The target is GDP-mannose pyrophosphatase from Akkermansia.

Target sequence: MEQMEQTGETCHSLCRGKFLELLKEGRWEYVRRVNANGAVMIVAVTEDGELLLVEEYRVPLHALTIGLPAGISGDEGEESTLQSARRELEEETGYRADAWTYLFTGPSSPGLTTEMVSFYLAEGLHQISEGGGVAHENITVHRIPLPLVHGWLMDQTGQGKVVDPKIFMGLYFLSRSVNGVGLEE

Starting minibinder sequence: MRLSYKELYKLAEKYKKDIDKLEKYGLQALGIASELKGKDGEEDEEYKKVVRLFVDLIEEQKRKEKQ

The two are predicted to dock like this:
């Protein structure tokens, strides 16, 4: 393994799986994805004001998890993060969207991994299939009216399901939708 | 105890200006509608209508609070 040459810092692999690699850089241990650039998440809202959420069993958590539609943004050199977001929305939920707005990009867990997540708003939704994911995925799609989402999520945790906190980031962006912010316009 | 859609309509009218109660009973209506999906055609639709009523009332109260 080739080490990076920098004064006072070296980076090397501690363990490499098929999809993830554990790195050590100086005294810090962290994870990168082997064949991906990052991830995307979609805040998708129907014309009736419903938020699309997905429910999926997550092996690391040993639990059903509620989250935004999401996926890995691959870098085969031919797919942008927006293209990944369009594909993941359709695959997981069965919806296509007429309008897409970039929201922001930030880390998923900056003390643990290099992963950055790009968030998009999707509007003008049309259902073209039942969704449910691909291959090994078994995804349940939920359509929850925005005024009821917060309470619904709390009820899900009361039932033992895990709620991805990034949903609340999506809700925050929607709540800041005033003239000049662009979400309601 | 599961509320009937008729009881939920009465609660929506009773609490039409109380966002917290509207959210509470709106969530109950939503849960019932989700359980009935595809199982009991006309009652399923009545619970969906009740959910929409609670949502509309919540949105109306939020608009009034901004004025």

All structures and binding outcomes here are computed predictions, not experimental measurements.

Is it favourable to mutate the binder's glutamate 45 to lysine, lysine 48 to arginine and leucine 53 to isoleucine, all helix 3 positions without steady target contact?

Result: Yes, predicted binding improves, and this variant becomes the incumbent, the design to build on. The contacts do not explain why: the new residues make no steady ones, and binder Leu30 loses target Leu148.

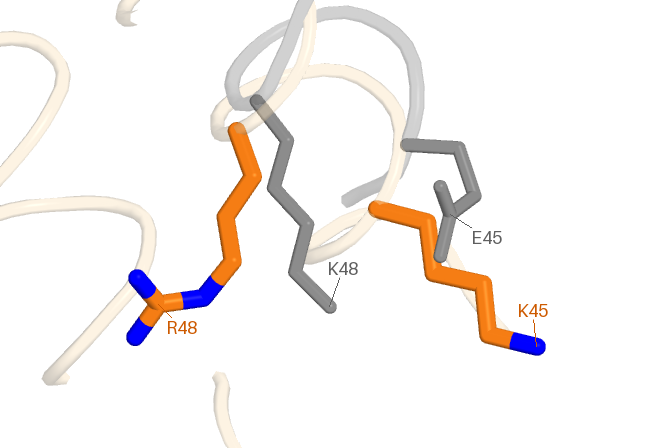
Lysine 48 to arginine and glutamate 45 to lysine, old side chains gray and new orange, with no target residue (otherwise blue) near enough to draw. The close-ups each come from a single predicted structure, whose polar contacts are dashed; the discussion ignores those that don't recur across predictions.

Is predicted binding better or worse with leucine 27 to histidine, valine 51 to tryptophan and isoleucine 58 to leucine? Leu27, in helix 2, rests on target Leu148, Gly151 and Trp152; Val51 grazes target Pro145 and Leu148; Ile58 meets target Pro147.

Result: Far worse, by prediction, with no reliable binding pose. Histidine may suit the nonpolar patch poorly, or tryptophan may not fit.

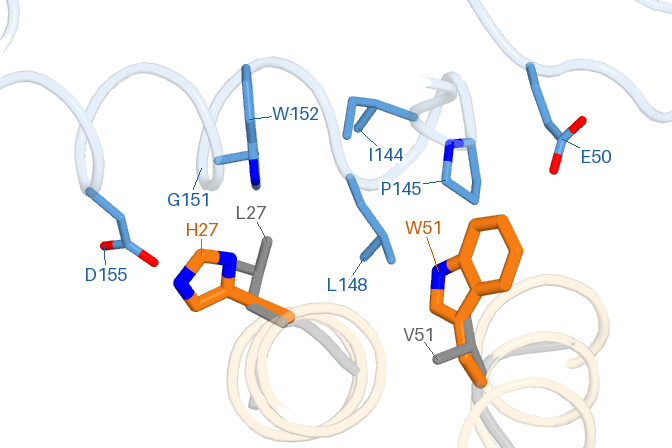
Leucine 27 to histidine and valine 51 to tryptophan, overlaid on the earlier pose near target Pro145, Leu148 and Trp152.

Would lysine 17 to glutamate, leucine 27 to arginine and arginine 52 to methionine help or hurt? Loop residue Lys17 has no steady contact, Leu27 covers the target's Leu148 patch, and Arg52 hydrogen-bonds to the backbone of target Asp48.

Result: They are predicted to help and are carried forward. Arg27 keeps leucine's contacts, probably through its long aliphatic stem, and adds a salt bridge to target Asp155. Met52 brushes target Asp48 and Pro145. Binder Glu23 now meets target Leu148, and binder Arg48 hydrogen-bonds to target Arg143's backbone. Any of these could contribute.

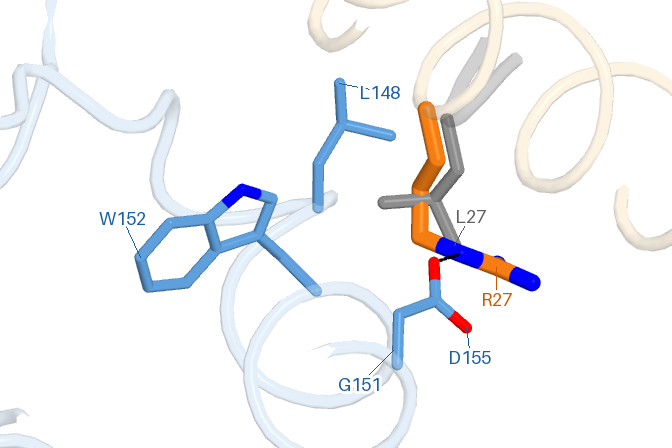
Leucine 27 to arginine, beside target Leu148, Gly151, Trp152 and Asp155.

Do leucine 3 to lysine, tyrosine 5 to tryptophan and valine 55 to alanine strengthen or weaken the complex? Only Val55, in helix 3, steadily touches the target, at Pro145, Pro147 and Leu148.

Result: Neither, as modelled, so the incumbent stays. Ala55 keeps both prolines, and binder Met52 settles against target Asp48, Glu50 and Pro145. That may offset the packing lost at target Leu148 and Trp152.

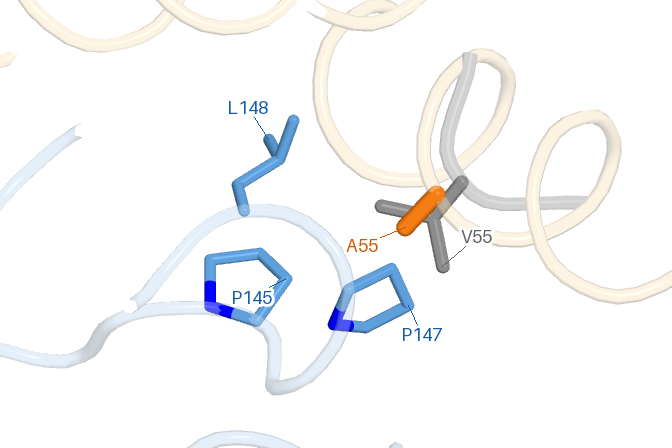
Valine 55 to alanine, beside target Pro145, Pro147 and Leu148.

How does mutating glutamate 23, arginine 27 and valine 51 all to tyrosine look for binding? Each touches target Leu148, Val51 only lightly, and Arg27 also pairs with target Asp155.

Result: Very poor; predicted binding deteriorates sharply and no dependable pose emerges. The salt bridge is forfeited, and three aromatic rings may crowd this patch.

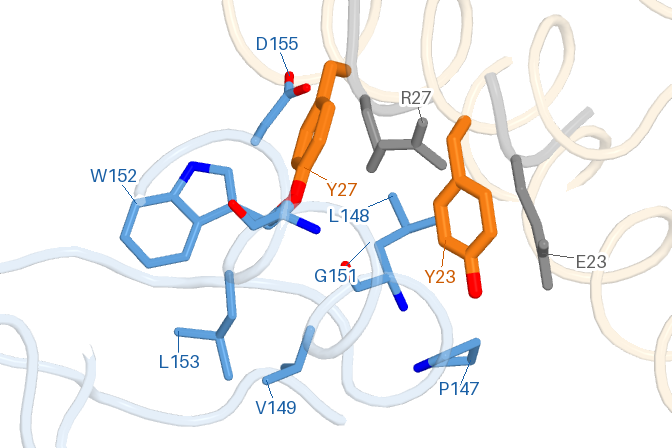
Arginine 27 and glutamate 23 to tyrosine, near target Leu148, Trp152 and Asp155.

Are arginine 27 to lysine, leucine 30 to serine and arginine 48 to lysine favourable? Arg27 bridges to target Asp155, and Leu30 leans on target Ile144. Arg48 forms a salt bridge with target Glu50 besides its backbone hydrogen bond.

Result: No, they are predicted to be strongly unfavourable, leaving the pose uncertain. Serine may give up needed hydrophobic packing, while lysine keeps arginine's charge but offers fewer hydrogen bonds.

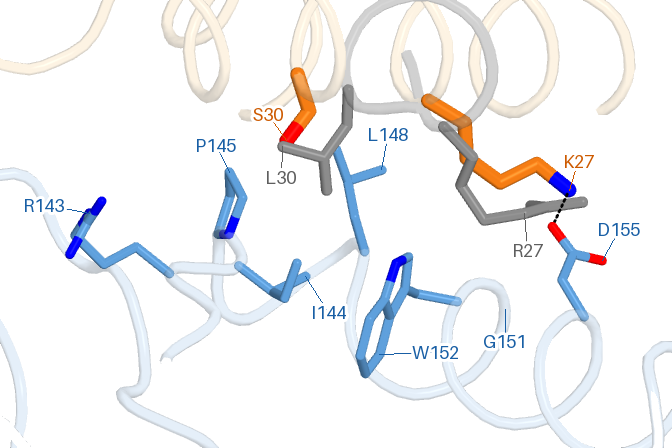
Arginine 27 to lysine and leucine 30 to serine, near target Ile144, Trp152 and Asp155.

Is a variant with arginine 27 to leucine, arginine 48 to methionine and valine 55 to methionine predicted to bind better or worse? The arginines pair with target Asp155 and Glu50 respectively, and Val55 sits against target Pro145, Pro147 and Leu148.

Result: Much worse in the prediction, without a convincing pose. Methionine cannot form Arg48's salt bridge and may be too long for position 55.

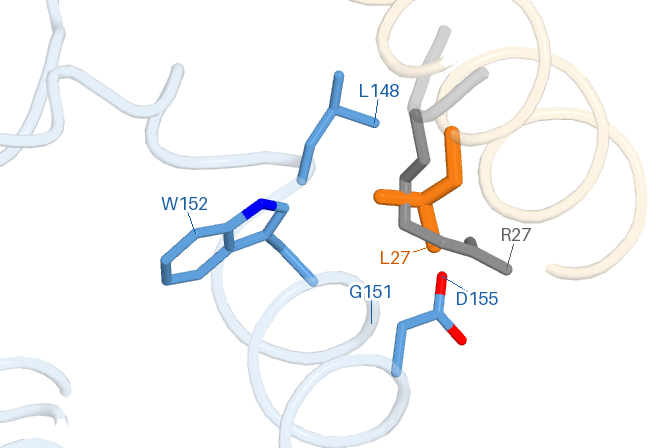
Arginine 27 to leucine, near target Leu148, Trp152 and Asp155.

Would arginine 27 to leucine help or hurt alongside valine 51 to threonine and valine 55 to alanine? Arg27 spans the target helix from Leu148 to Asp155, while both valines touch target Pro145 and Leu148, Val51 faintly.

Result: The set helps predicted binding and gives the new incumbent. Leu27 covers target Leu148, Gly151 and Trp152, Thr51 stays marginal, and Ala55 keeps the prolines. Binder Met52 gains target Glu50 and Pro145, though binder Glu23 loosens from target Leu148. Alanine may let helix 3 seat better, although it brought no net gain in its earlier combination. The previous variant's loss now points to its methionines.

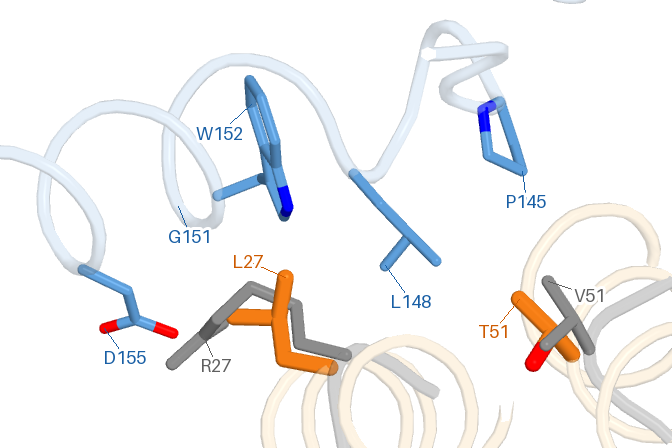
Arginine 27 to leucine and valine 51 to threonine, beside target Pro145, Leu148 and Trp152.

Do serine 34 to aspartate, glutamate 59 to threonine and lysine 64 to leucine strengthen or weaken the complex? Only Glu59 has a steady partner, target Pro147.

Result: They greatly weaken the modelled complex, and its pose is unresolved. Short, branched threonine may reach the proline poorly or unsettle helix 3, but its effect is not isolated.

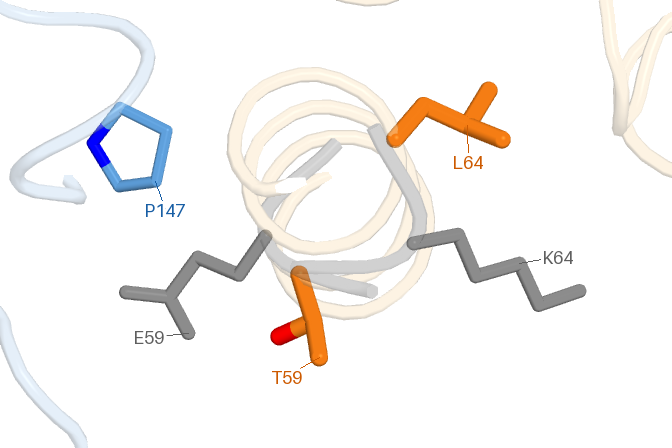
Glutamate 59 to threonine and lysine 64 to leucine, overlaid on the earlier pose with target Pro147.

How do threonine 51 to glutamate, methionine 52 to glutamine and glutamate 59 to phenylalanine look? Thr51 skims target Pro145 and Leu148, Met52 lies against target Asp48, Glu50 and Pro145, and Glu59 meets target Pro147.

Result: Poor; computed binding falls steeply, with no trustworthy pose. A charge beside nonpolar residues and the loss of methionine's packing are plausible causes.

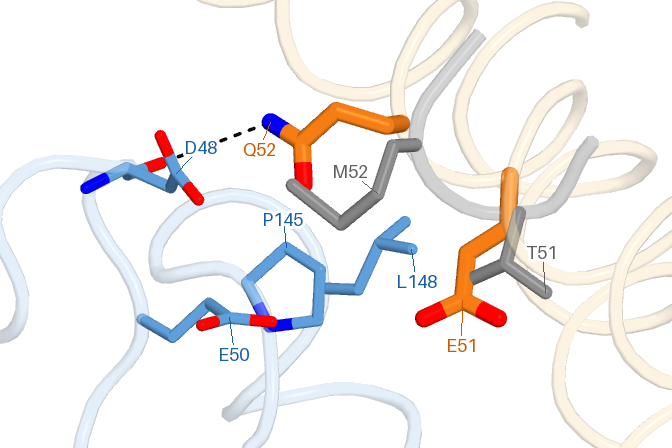
Methionine 52 to glutamine and threonine 51 to glutamate, near target Asp48, Glu50, Pro145 and Leu148.

Is it favourable to mutate lysine 10 to glutamate, arginine 48 to lysine and glutamate 59 to isoleucine? Lys10 lacks steady contact, Arg48 engages target Glu50 and Arg143, and Glu59 touches target Pro147.

Result: No, the prediction is highly unfavourable. Ile59 retains the proline and Lys48 the salt bridge, but the hydrogen bond and packing with target Arg143 vanish, and binder Met52 loses target Glu50. Charge alone seems insufficient at position 48.

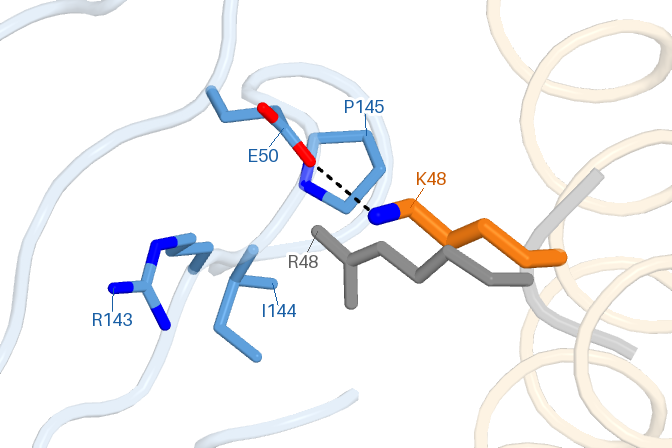
Arginine 48 to lysine, beside target Glu50 and Arg143.

Is modelled binding better or worse with glycine 26 to alanine, leucine 27 to isoleucine and aspartate 44 to arginine? Gly26 grazes target Leu148, Leu27 covers target Leu148, Gly151 and Trp152, and Asp44 has no steady partner.

Result: Predicted binding is far worse, despite several new contacts, including Ala26 against target Leu148. Ile27 trades target Leu148 for Asp155, Arg44 approaches target Arg143, and binder Met52 and Ile58 lose target Glu50 and Pro147 respectively. Charge repulsion or shifted packing may be responsible.

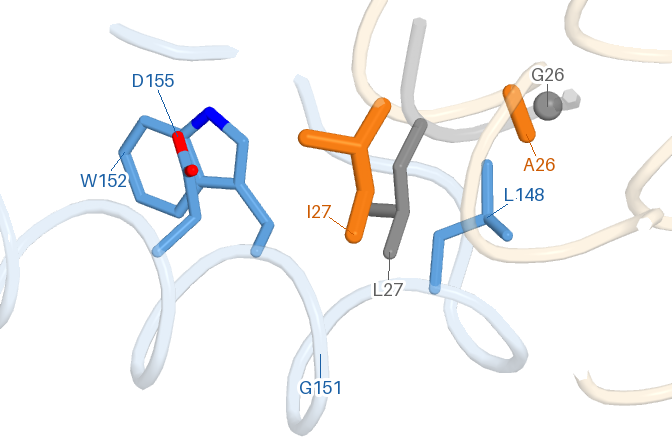
Leucine 27 to isoleucine and glycine 26 to alanine, beside target Leu148, Trp152 and Asp155.

Would tyrosine 5 to tryptophan, glycine 41 to glutamate and arginine 48 to lysine help or hurt? Only Arg48 steadily contacts the target, at Glu50 and Arg143.

Result: They hurt modelled binding. Lys48 stays near the positive charge of target Arg143 with neither salt bridge nor hydrogen bond, and binder Met52 again loses target Glu50. Arginine's broad guanidinium group probably serves both partners in a way lysine cannot.

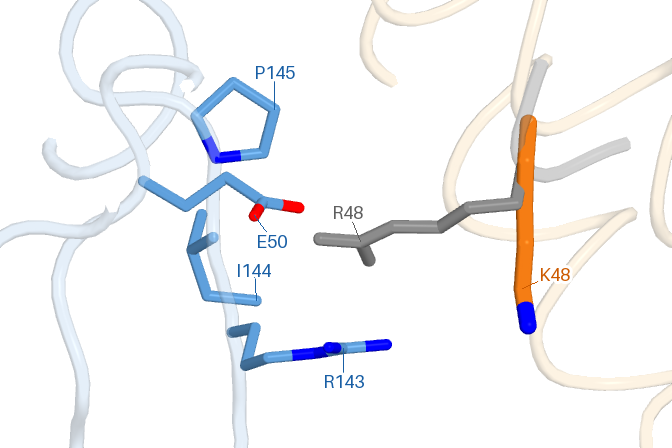
Arginine 48 to lysine, with target Glu50, Arg143, Ile144 and Pro145.

Do lysine 6 to glutamate, arginine 48 to lysine and alanine 55 to valine strengthen or weaken the complex? Lys6 has no steady contact, Arg48 holds target Glu50 and Arg143, and Ala55 meets target Pro145 and Pro147.

Result: They are expected to weaken it severely. Val55 adds target Leu148, but Lys48 loses arginine's bonds, binder Met52 leaves target Glu50 and Pro145, and binder Ile58 leaves target Pro147. Valine may prop helix 3 away.

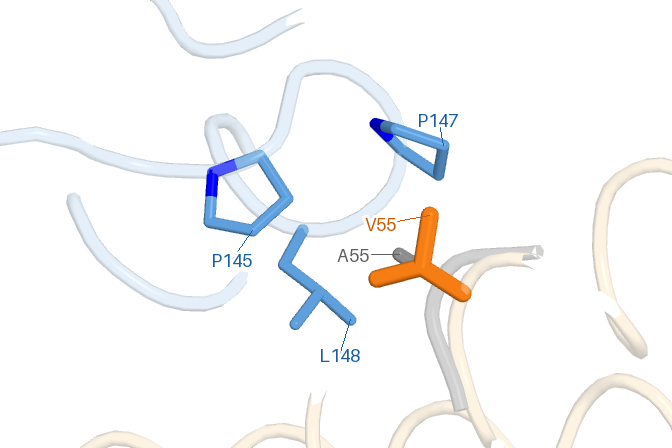
Alanine 55 to valine, beside target Pro145, Pro147 and Leu148.

How do glutamate 23 to isoleucine, arginine 48 to lysine and alanine 55 to threonine look? Glu23 brushes target Leu148 and Gly151, Arg48 links target Glu50 and Arg143, and Ala55 rests on the target prolines.

Result: Very poor for predicted binding, with no settled pose. A branched residue at 55 may compound the loss of arginine.

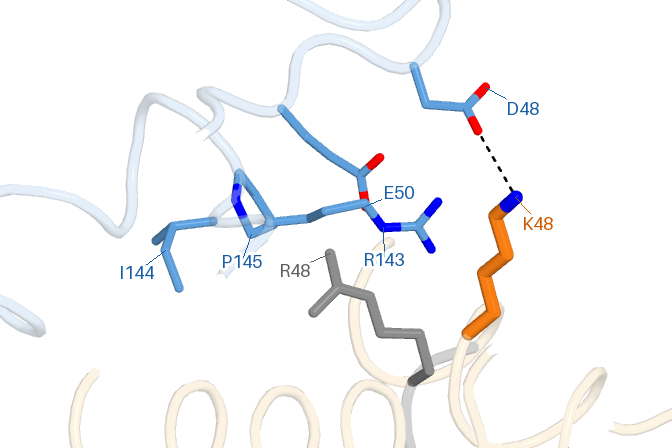
Arginine 48 to lysine, near target Asp48, Glu50 and Arg143.

Are glutamate 46 to asparagine, arginine 48 to lysine and alanine 55 to valine favourable? Glu46 lacks a steady partner, Arg48 bonds to target Glu50 and Arg143, and Ala55 touches both target prolines.

Result: No, computed binding drops heavily. Val55 reaches target Leu148, but Lys48 has no lasting contact. Binder Leu30 loses target Trp152, and binder Met52 loses target Glu50 and Pro145, again suggesting a poorly seated helix 3.

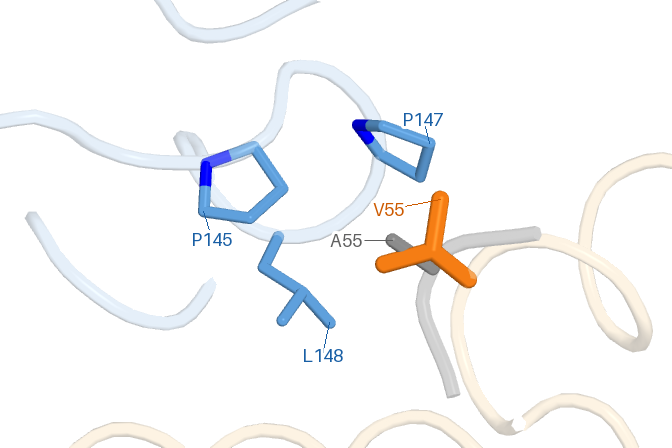
Alanine 55 to valine, with target Pro145, Pro147 and Leu148.

Is computed binding better or worse with leucine 27 to arginine, lysine 37 to glutamine and alanine 55 to isoleucine? Leu27 covers the target's Leu148 patch, loop residue Lys37 has no steady contact, and Ala55 faces the target prolines.

Result: Far worse in the prediction, which finds no reliable pose. Arg27 was tolerated earlier, so isoleucine's bulk is the likelier cause.

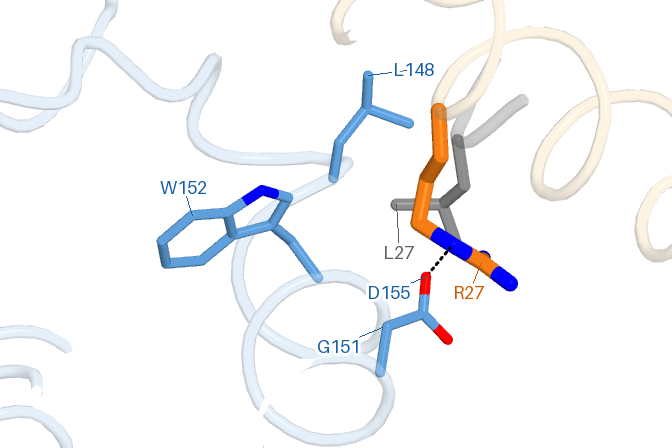
Leucine 27 to arginine, near target Leu148, Trp152 and Asp155.

The best design is the eighth variant, predicted to bind far better than the start: MRLSYKELYKLAEKYKEDIDKLEKYGLQALGIASELKGKDGEEDKEYRKVTMIFADLIEEQKRKEKQ

It carries lysine 17 to glutamate, glutamate 45 to lysine, lysine 48 to arginine, valine 51 to threonine, arginine 52 to methionine, leucine 53 to isoleucine and valine 55 to alanine.

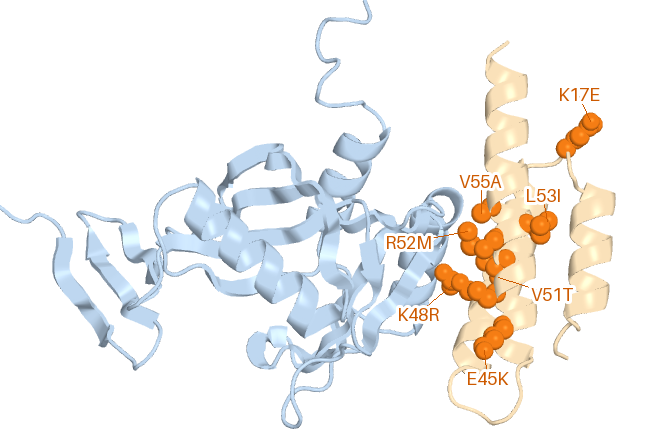
The final complex, target pale blue and binder pale orange, with mutated side chains as orange spheres.

On binder helix 2, the predictions favour leucine at 27, against target Leu148, Gly151 and Trp152, and at 30, against target Ile144 and Trp152. Arginine can also serve at 27, reaching target Asp155. On helix 3, they favour arginine at 48 to link target Glu50 with the Arg143 backbone, methionine at 52 against target Asp48, Glu50 and Pro145, and a small alanine at 55 against the prolines. Binder Ile58 and Glu59 complete the cover of target Pro147.

The predictions most consistently disfavour lysine at 48. They also argue against bulk at 55, aromatic rings at 27 and 51, and replacing Glu59, although each of these lessons is inferred from mutations made in combination.